Researcher: How does an antibody grip a largely helical surface where acids, lysines and hydrophobic side chains lie close together? Covering a charge costs it its water, so the binder has to offer something in return. The target is a HEPN domain-containing protein from Ignicoccus, and the binder is an antibody Fv.

The target sequence: MDAWRKTAEEYLWMADILSTMGRYSGALLLLCHAYDVCMKWRNGDQDKTPFKYVPKECPTLIFPSGDETPEDLVTLDHVIEMSAKVKKCLGLQ

The starting design: VH: QVQLQQPGSELVRPGASVKLSCKASGYTSRIFSIHWVKQRPGQGLEWIGNIDPSDGDTNYNEKFKRKATLTVDTSSNTAYMELSSLTSEDSAVYFCTVGTLNYWGQGTSVTVSS VL: DVVMTQTPLSLPVSLGDQASISCRSSQSYSGLLGLPVFHWYLQKPGQSPKLLIYKATDRASGVPDRFSGSGSGTDFTLKISRVEAEDLGVYFCSQYYESRATFGGGTKLEIK

In silico complex, binder last:
């Protein structure tokens, strides 16, 4: 299961790069996957169904809403709050 | 816009407990933590702790760890803070706020008196 | 423990004056997605704090352009270019990091 934790850490690193560039929708997408993978690691769960262990905002915010895209909808606040959840799951707080 | 509704006041006896509510409406993201903040009359703001409404996970300021208990009822979009073993030091206004502390409730004035 | 040092404690002004308020964090943060978020608030008597400045520099909705925020890292400043009567009250800063918050001690902006 070390590969699962490592995968979540790699997604967190990629999200940091995107957040630094102001690309918050991409950062949130990676953070949602990082959290899901991290929770699978902590639970010993090898189910590869995406987004089993995420807040409902994750699947909601990665798709368009009417004429608005995730770039229009996702803010820095979403990235901050989701990154805190990922870091806590990984023990990096 | 997020709206956070709190009751205006609570009058309680020393040694009792009180459970304060904070009902969210409008924008109700489960990603955003719900925080509680204490303010005594004429004093500054003290962060008590928060709760993640998606899983119920909490963080507490050490000063309040034995005083406050945070819970959430996601079906009603309501966060709760229970204050125990009340003393006059607990008389204050208690605010709820969300996310990175962007939007604030109006606060509940708790008065502890005999 | 993070300490937010806010100065001055009291700031007497005449209407039309420029005002400047400072907050300093005792701790600098670095690391993955580890940037602290700083906000400024105004609290009027009997009211809750109202967000003035989001993320150190961005004015909240409806906040006049006479308010400006600056700074980064550990040192942050709120400036009011021309104080009006509606600006009087207590100003607070906050730091938010990894789901924890800390507040400055407050600055009372009042008429001399």
């Amino acid at each position: 299961m070390d590969a699962w934790r490592k995968t979540a850490e790699e997604y967190l690193w990629m999200a940091d790069i995107l957040s630094t560039m102001g690309r918050y929708s991409g950062a949130l997408l990676l953070l949602c996957h990082a959290y899901d993978v991290c929770m699978k690691w902590r639970n010993g769960d090898q189910d590869k169904t995406p987004f089993k262990y995420v807040p409902k905002e994750c699947p909601t915010l990665i798709f368009p809403s009417g004429d608005e895209t995730p770039e229009d909808l996702v803010t820095l606040d979403h990235v901050i709050e989701m990154s805190a959840k990922v870091k806590k799951c990984l023990g990096l707080q | 816009q997020v709206q956070l509704q709190q009751p205006g006041s609570e009058l309680v006896r020393p040694g009792a407990s009180v459970k304060l509510s904070c009902k969210a409406s409008g924008y109700t993201s489960r990603i955003f933590s719900i925080h509680w903040v204490k303010q005594r009359p004429g004093q500054g703001l003290e962060w008590i702790g928060n709760i993640d409404p998606s899983d119920g996970d909490t963080n507490y300021n050490e000063k309040f760890k034995r005083k406050a208990t945070l819970t959430v009822d996601t079906s009603s979009n309501t966060a709760y803070m229970e204050l125990s073993s009340l003393t006059s030091e607990d008389s204050a206004v208690y605010f709820c706020t969300v996310g990175t502390l962007n939007y604030w409730g109006q606060g509940t004035s708790v008065t502890v008196s005999s | 423990d993070v300490v937010m040092t806010q100065t001055p404690l009291s700031l007497p002004v005449s209407l039309g004056d420029q005002a400047s308020i400072s907050c300093r964090s005792s701790q600098s943060y670095s690391g993955l997605l580890g940037l602290p978020v700083f906000h400024w608030y105004l609290q009027k008597p009997g009211q809750s704090p109202k967000l003035l400045i989001y993320k150190a520099t961005d004015r909240a909705s409806g906040v006049p352009d006479r308010f400006s925020g600056s700074g980064s890292g550990t040192d942050f400043t709120l400036k009011i270019s021309r104080v009006e009567a509606e600006d009087l009250g207590v100003y607070f800063c906050s730091q938010y990091y990894e789901s924890r918050a800390t507040f400055g001690g407050g600055t009372k902006l009042e008429i001399k």

Modeller: The structures here, and every verdict on whether binding rises, falls or holds, are computed rather than measured. Numbering runs sequentially along each chain, without an antibody scheme. Binder residues carry VH or VL, and the rest belong to the target. Each variant is compared with the working design, the best so far.

Researcher: Does the VL L33W variant bind more tightly than the starting design?

Modeller: No, predicted binding is weaker. In CDR-L1, the leucine nestles among Leu12, Ala15, Asp16, Leu31 and Ser83. Tryptophan trades these for Trp13 and keeps the backbone hydrogen bond to Lys87, but not the one to Asp16. It is probably too bulky for that niche.

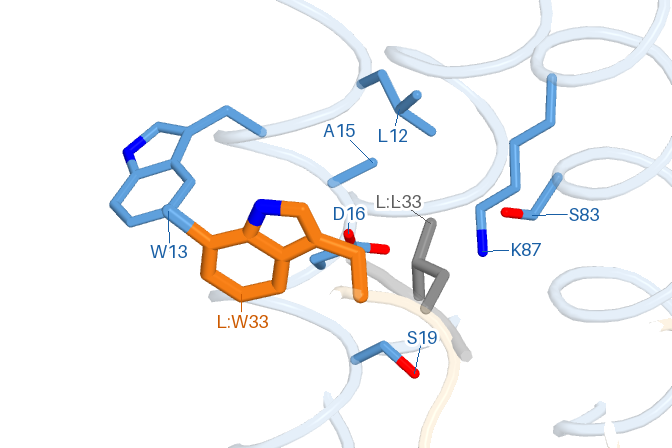
VL L33W, with the old side chain gray, the new one orange, and target residues including Leu12, Trp13, Asp16 and Lys87 blue. Each close-up shows one of several predicted models, with close polar atoms joined by dashes; the discussion ignores those that don't recur across predictions.

Researcher: Would VH S54R be a step backward?

Modeller: Yes, modelled binding worsens. This CDR-H2 serine hydrogen-bonds to Lys85. Arginine reaches Pro55, Glu57 and Lys85, but brings its positive charge beside the lysine's, and repulsion plausibly outweighs the added contact.

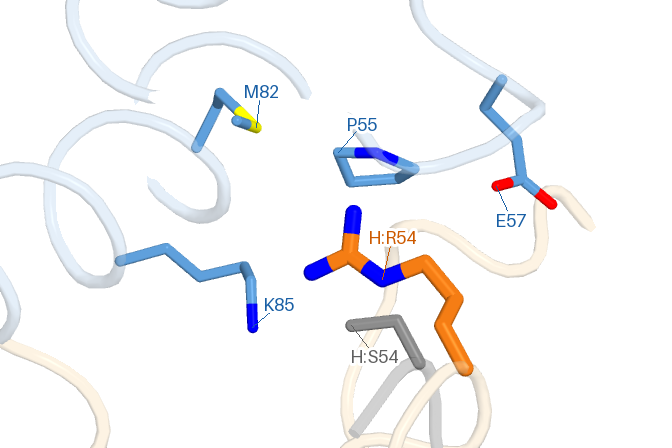
VH S54R near Pro55, Glu57 and Lys85.

Researcher: How does VL Y96K affect recognition of the target?

Modeller: Predicted recognition looks essentially the same. The CDR-L3 tyrosine rests on Ile80 and hydrogen-bonds to Glu81. Lysine forms a salt bridge to Glu81 instead, while VH Thr100 loses its hydrogen bond to Asp77. Gains and losses may cancel, and the tyrosine stays.

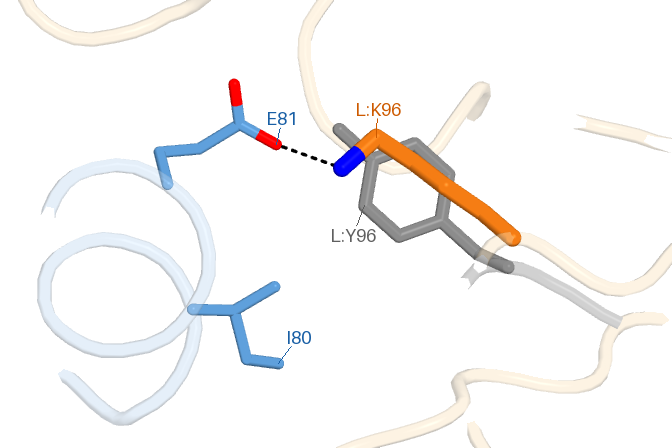
VL Y96K beside Ile80 and Glu81.

Researcher: If VH S29G and VL L33S go in together, what happens to binding?

Modeller: It is predicted to decrease. Glycine in CDR-H1 gives up a hydrogen bond to Glu57. The new VL serine hydrogen-bonds to Asp16 and Lys87, but abandons most of the leucine's packing. Either swap could be responsible.

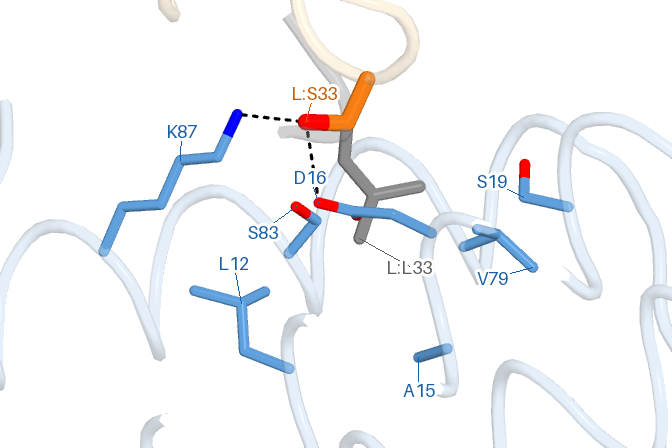
VL L33S among Leu12, Ala15, Asp16, Ser83 and Lys87.

Researcher: Does VH F32Y tighten binding?

Modeller: No, computed binding is weaker. Both rings at this CDR-H1 position lie against Asp77, His78 and Glu81, and tyrosine adds a hydrogen bond to His78. The contacts don't explain the loss, though stripping water from the hydroxyl might cost more than that bond repays.

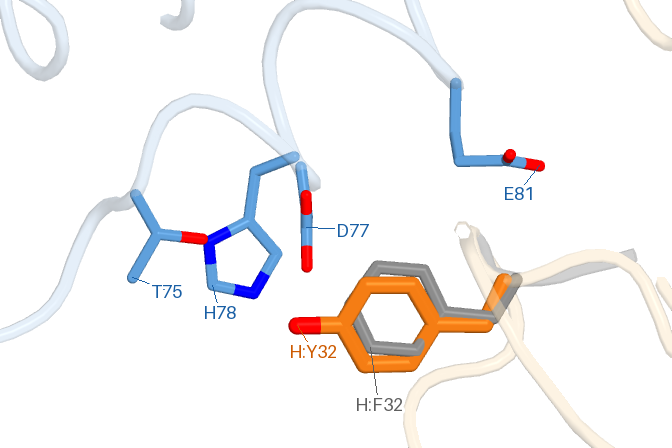
VH F32Y against Asp77, His78 and Glu81.

Researcher: Would VH S54D with VL E98D be a step backward?

Modeller: No, a predicted step forward, and both enter the working design. VH Asp54 turns the hydrogen bond with Lys85 into a salt bridge and touches Pro55. In CDR-L3, VL Asp98 hydrogen-bonds to Gln93, which the glutamate only grazed. An acid facing Lys85 fits the poor showing of arginine there, but neither swap can take the credit alone.

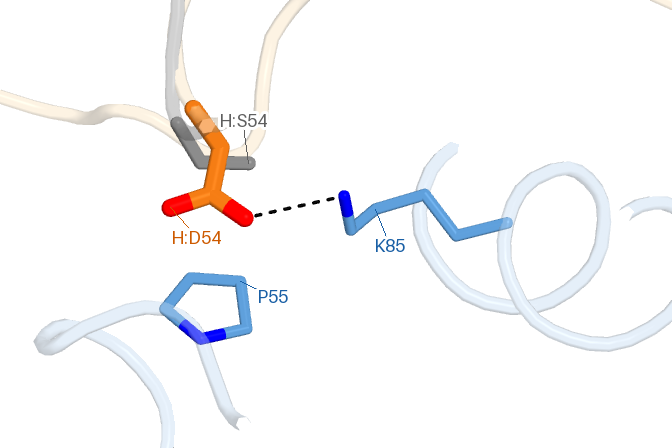
VH S54D beside Pro55 and Lys85.

Researcher: On this new background, what does VH F32Y do to recognition?

Modeller: Recognition suffers greatly in the prediction. Tyrosine again keeps the ring contacts and bonds to His78. Elsewhere, VH Asp55 loses its salt bridge to Lys85 while VH Asp52 gains one to Lys88. That hardly explains so large a drop, but the hydroxyl is now disfavored on both backgrounds.

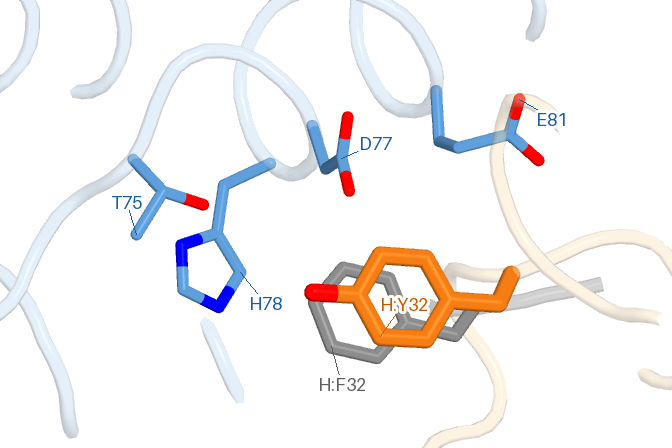
VH F32Y with Thr75, Asp77, His78 and Glu81.

Researcher: What happens to binding with VL S99L?

Modeller: Modelled binding stays put, so the swap is left out. The CDR-L3 serine only brushes Ala84, whereas leucine settles against Ala84 and Lys88. However, the salt bridge from VH Asp54 to Lys85 disappears, perhaps offsetting the gain.

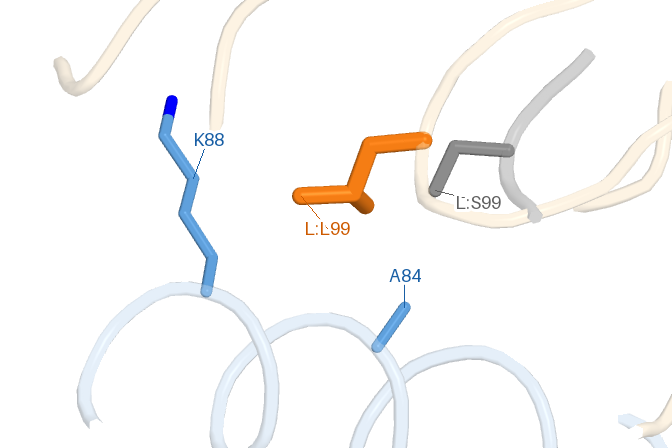
VL S99L near Ala84 and Lys88.

Researcher: Does the variant with VH I31N and VL L32Y bind more tightly?

Modeller: No, it is expected to bind more weakly. In CDR-H1, asparagine loses the isoleucine's packing against His78. In CDR-L1, the leucine touches Leu12, Trp13 and Asp16 and bonds through its backbone to Lys87, while tyrosine retains only Trp13. Both loops lose contact, so the blame can't be divided.

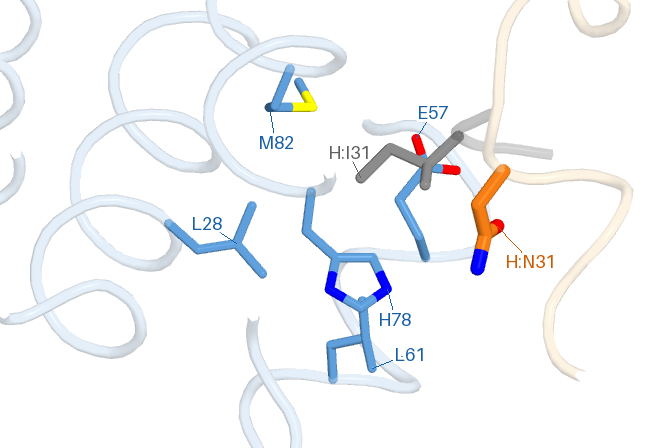
VH I31N among Glu57, Leu61, His78 and Met82.

Researcher: Would VH T100S plus VL Y54F set the binder back?

Modeller: Yes, predicted binding worsens. Serine in CDR-H3 keeps the hydrogen bond to Asp77 but, lacking threonine's methyl, no longer leans on Asp77 and Ile80. The VL framework tyrosine also bonds to Asp77, and phenylalanine makes no lasting contact. Together they seem to loosen the hold on that acid.

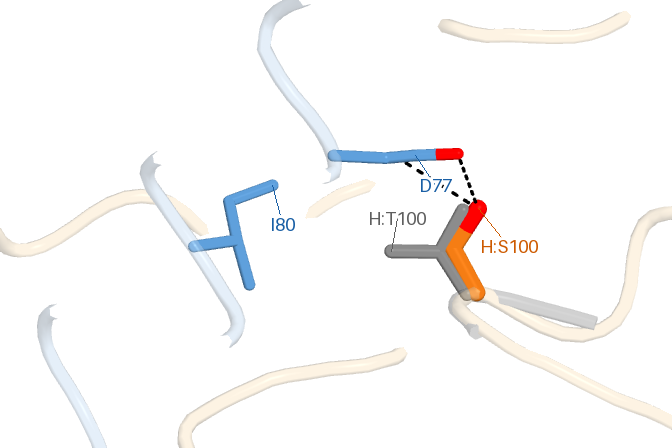
VH T100S beside Asp77 and Ile80.

Researcher: How is recognition affected by VH G99W?

Modeller: It suffers in the model. This CDR-H3 glycine scarcely meets Glu81. Tryptophan reaches Asp77, but VH Phe32 loses its contact there, and VL Tyr96 loses its hydrogen bond to Glu81. The large ring appears to crowd its neighbours.

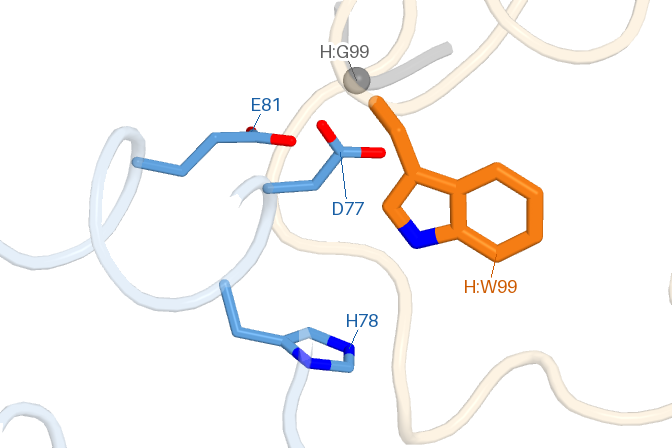
VH G99W near Asp77, His78 and Glu81.

Researcher: Suppose VL L32D is introduced. What happens to binding?

Modeller: Predicted binding falls sharply. The leucine's packing against Leu12, Trp13 and Asp16 vanishes, along with its backbone bond to Lys87. Aspartate only skims Asp16. It probably leaves a hydrophobic patch uncovered while being repelled by the target's acid.

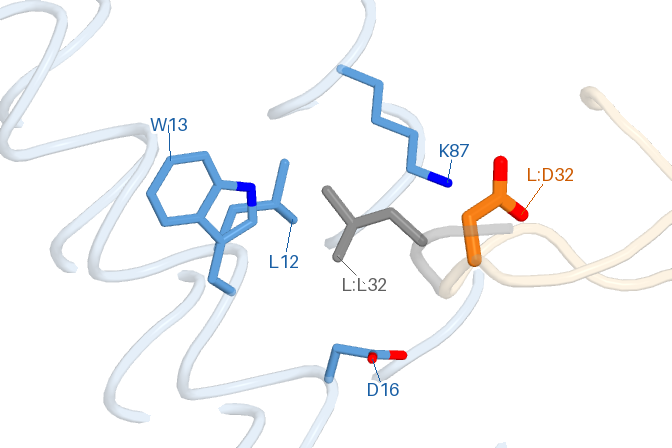
VL L32D with Leu12, Trp13, Asp16 and Lys87.

Researcher: Do VH T28A and VH F32L together give tighter binding?

Modeller: No, computed binding is weaker. VH position 28, in CDR-H1, hardly reaches the target with either side chain. VH Leu32 keeps Asp77 and His78 but loses Glu81, and VH Thr100 slips off Ile80. The missing ring is a plausible cause, though this pair doesn't isolate it.

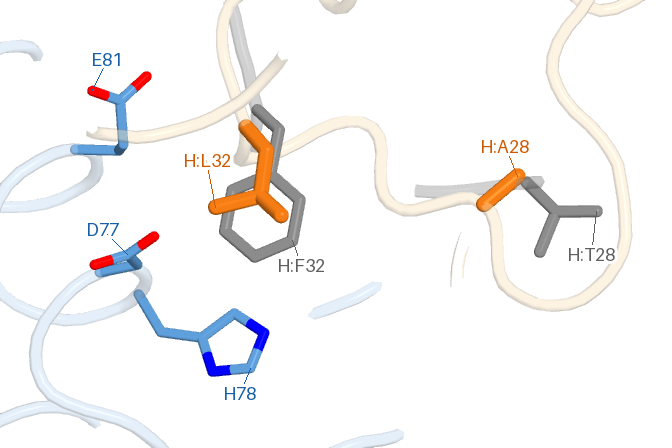
VH F32L and VH T28A, with Asp77, His78 and Glu81.

Researcher: Would VH D57E be a step backward?

Modeller: Yes, binding is predicted to worsen. Either acid at this CDR-H2 position lies against Lys88 and forms a salt bridge with it, so the contacts offer no explanation. The longer, more flexible glutamate may cost more to hold in place.

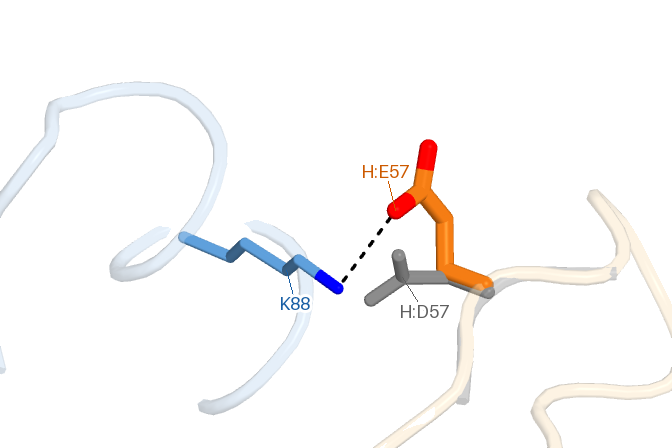
VH D57E beside Lys88.

Researcher: What is the effect of VH T28I on recognition?

Modeller: Predicted recognition improves, and the swap joins the working design. Threonine has only glancing contact with Lys56 and Glu57, and isoleucine only with Glu57. However, neighbouring VH Tyr27 now rests on Glu57 and hydrogen-bonds to it, and the backbone of VH Thr58 bonds to Lys88. The benefit may be indirect, through the loop's shape.

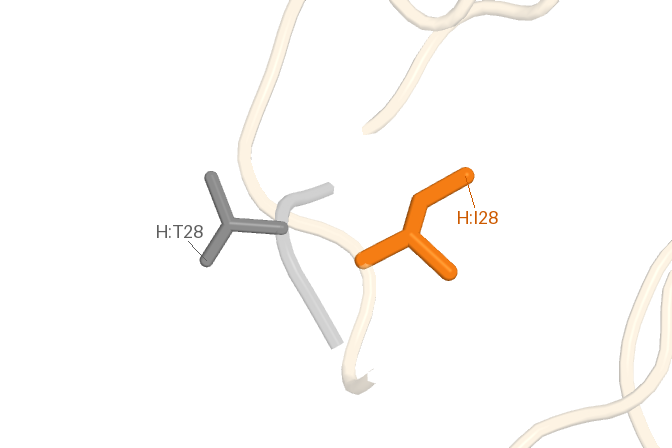
VH T28I, with no target residue near enough to draw.

Researcher: What happens to binding with VH F32N?

Modeller: It drops steeply in the prediction. Phenylalanine spans Asp77, His78 and Glu81, while the small, polar asparagine barely reaches the two acids. Taken with the tyrosine and leucine variants, this suggests a preference for a broad ring with no polar tip.

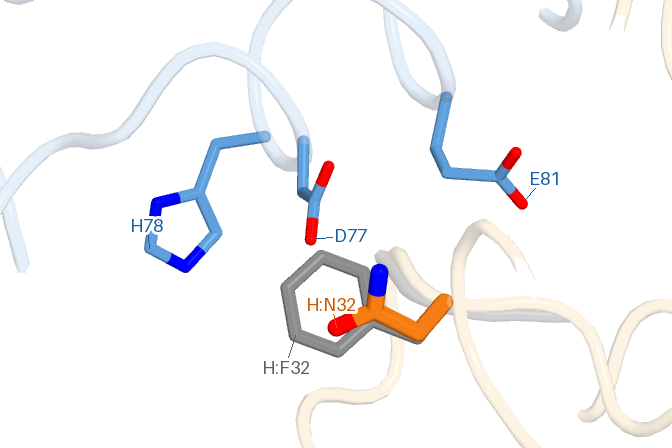
VH F32N near Asp77, His78 and Glu81.

Researcher: Does the VH R30H variant bind more tightly?

Modeller: No, modelled binding is essentially unchanged, and arginine stays. Histidine relieves the like-charge pairing with Lys56, while keeping this CDR-H1 residue's contacts with Lys56 and Glu57 and its backbone bond to Glu57. The repulsion may be minor, and a backbone bond needs no particular side chain.

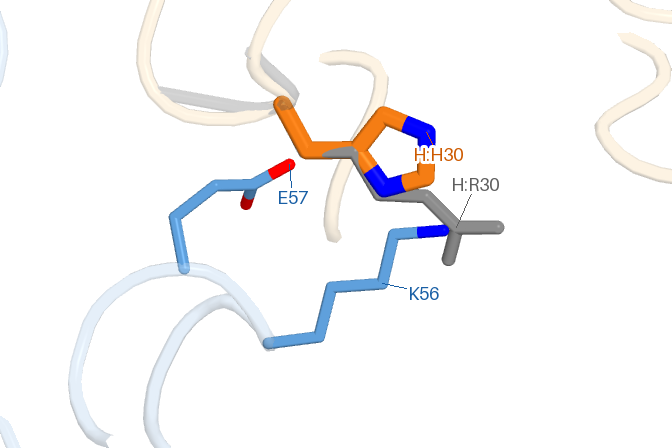
VH R30H beside Lys56 and Glu57.

Researcher: Would VL S99Y be a step backward?

Modeller: No, it is a predicted step forward, and it is kept. Where serine hardly meets Ala84, tyrosine lies against Ala84 and Lys85, and adjacent VL Asp98 gains contact with Lys87. Leucine also added packing here without benefit. Tyrosine may do better because it covers Lys85 and spares that residue's salt bridge to VH Asp54.

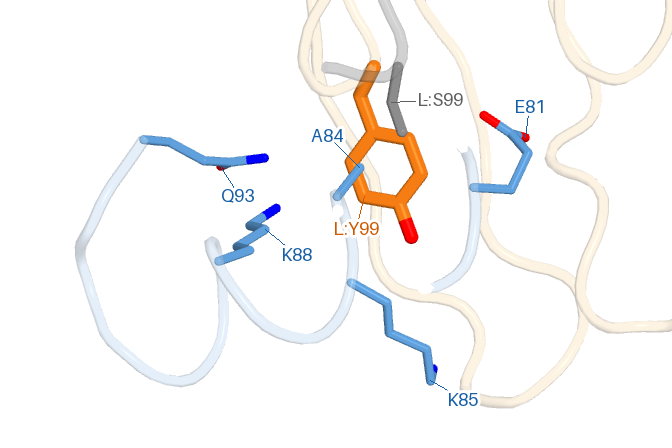
VL S99Y among Glu81, Ala84, Lys85 and Lys88.

Researcher: Which design comes out best overall?

Modeller: The one carrying VH T28I, VH S54D, VL E98D and VL S99Y. It is predicted to bind far better than the start, with a confidently modelled interface.

Its sequence: VH: QVQLQQPGSELVRPGASVKLSCKASGYISRIFSIHWVKQRPGQGLEWIGNIDPDDGDTNYNEKFKRKATLTVDTSSNTAYMELSSLTSEDSAVYFCTVGTLNYWGQGTSVTVSS VL: DVVMTQTPLSLPVSLGDQASISCRSSQSYSGLLGLPVFHWYLQKPGQSPKLLIYKATDRASGVPDRFSGSGSGTDFTLKISRVEAEDLGVYFCSQYYDYRATFGGGTKLEIK

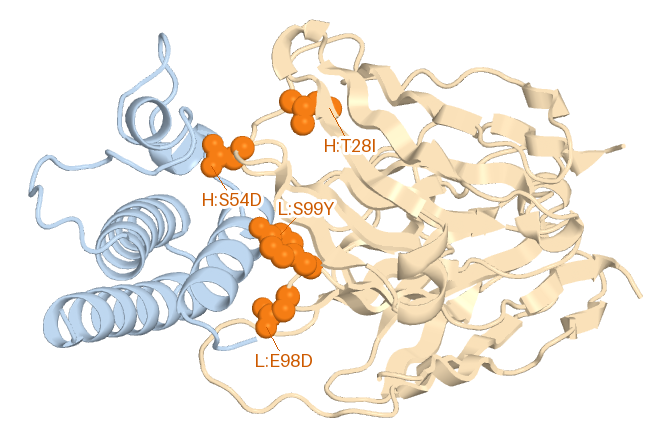
The whole final complex, with the target pale blue, the binder pale orange and the side chains that differ from the start as orange spheres.

Researcher: So what does this target want from a binder?

Modeller: The predictions favor acids facing its lysines: aspartates at VH 52, 54 and 55 for Lys85, at VH 57 for Lys88, and at VL 98 for Lys87. They favor hydrogen-bond donors for its acids, with VH Thr100, VH Asn102 and VL Tyr54 around Asp77, and VH Ser33 and VL Tyr96 at Glu81.

For packing, they favor VH Phe32 across Asp77, His78 and Glu81, with VH Ile31 alongside, leucines at VL 32 and 33 by Leu12 and Trp13, and VL Tyr99 over Ala84 and Lys85. VH Ile28 seems to help from the edge.

They argue against arginine at VH 54, an acid at VL 32, a longer acid at VH 57, tryptophan at VL 33 or VH 99, and polar groups at VH 32. An added contact alone is no assurance of better predicted binding, so weigh it against what the neighbouring residues lose.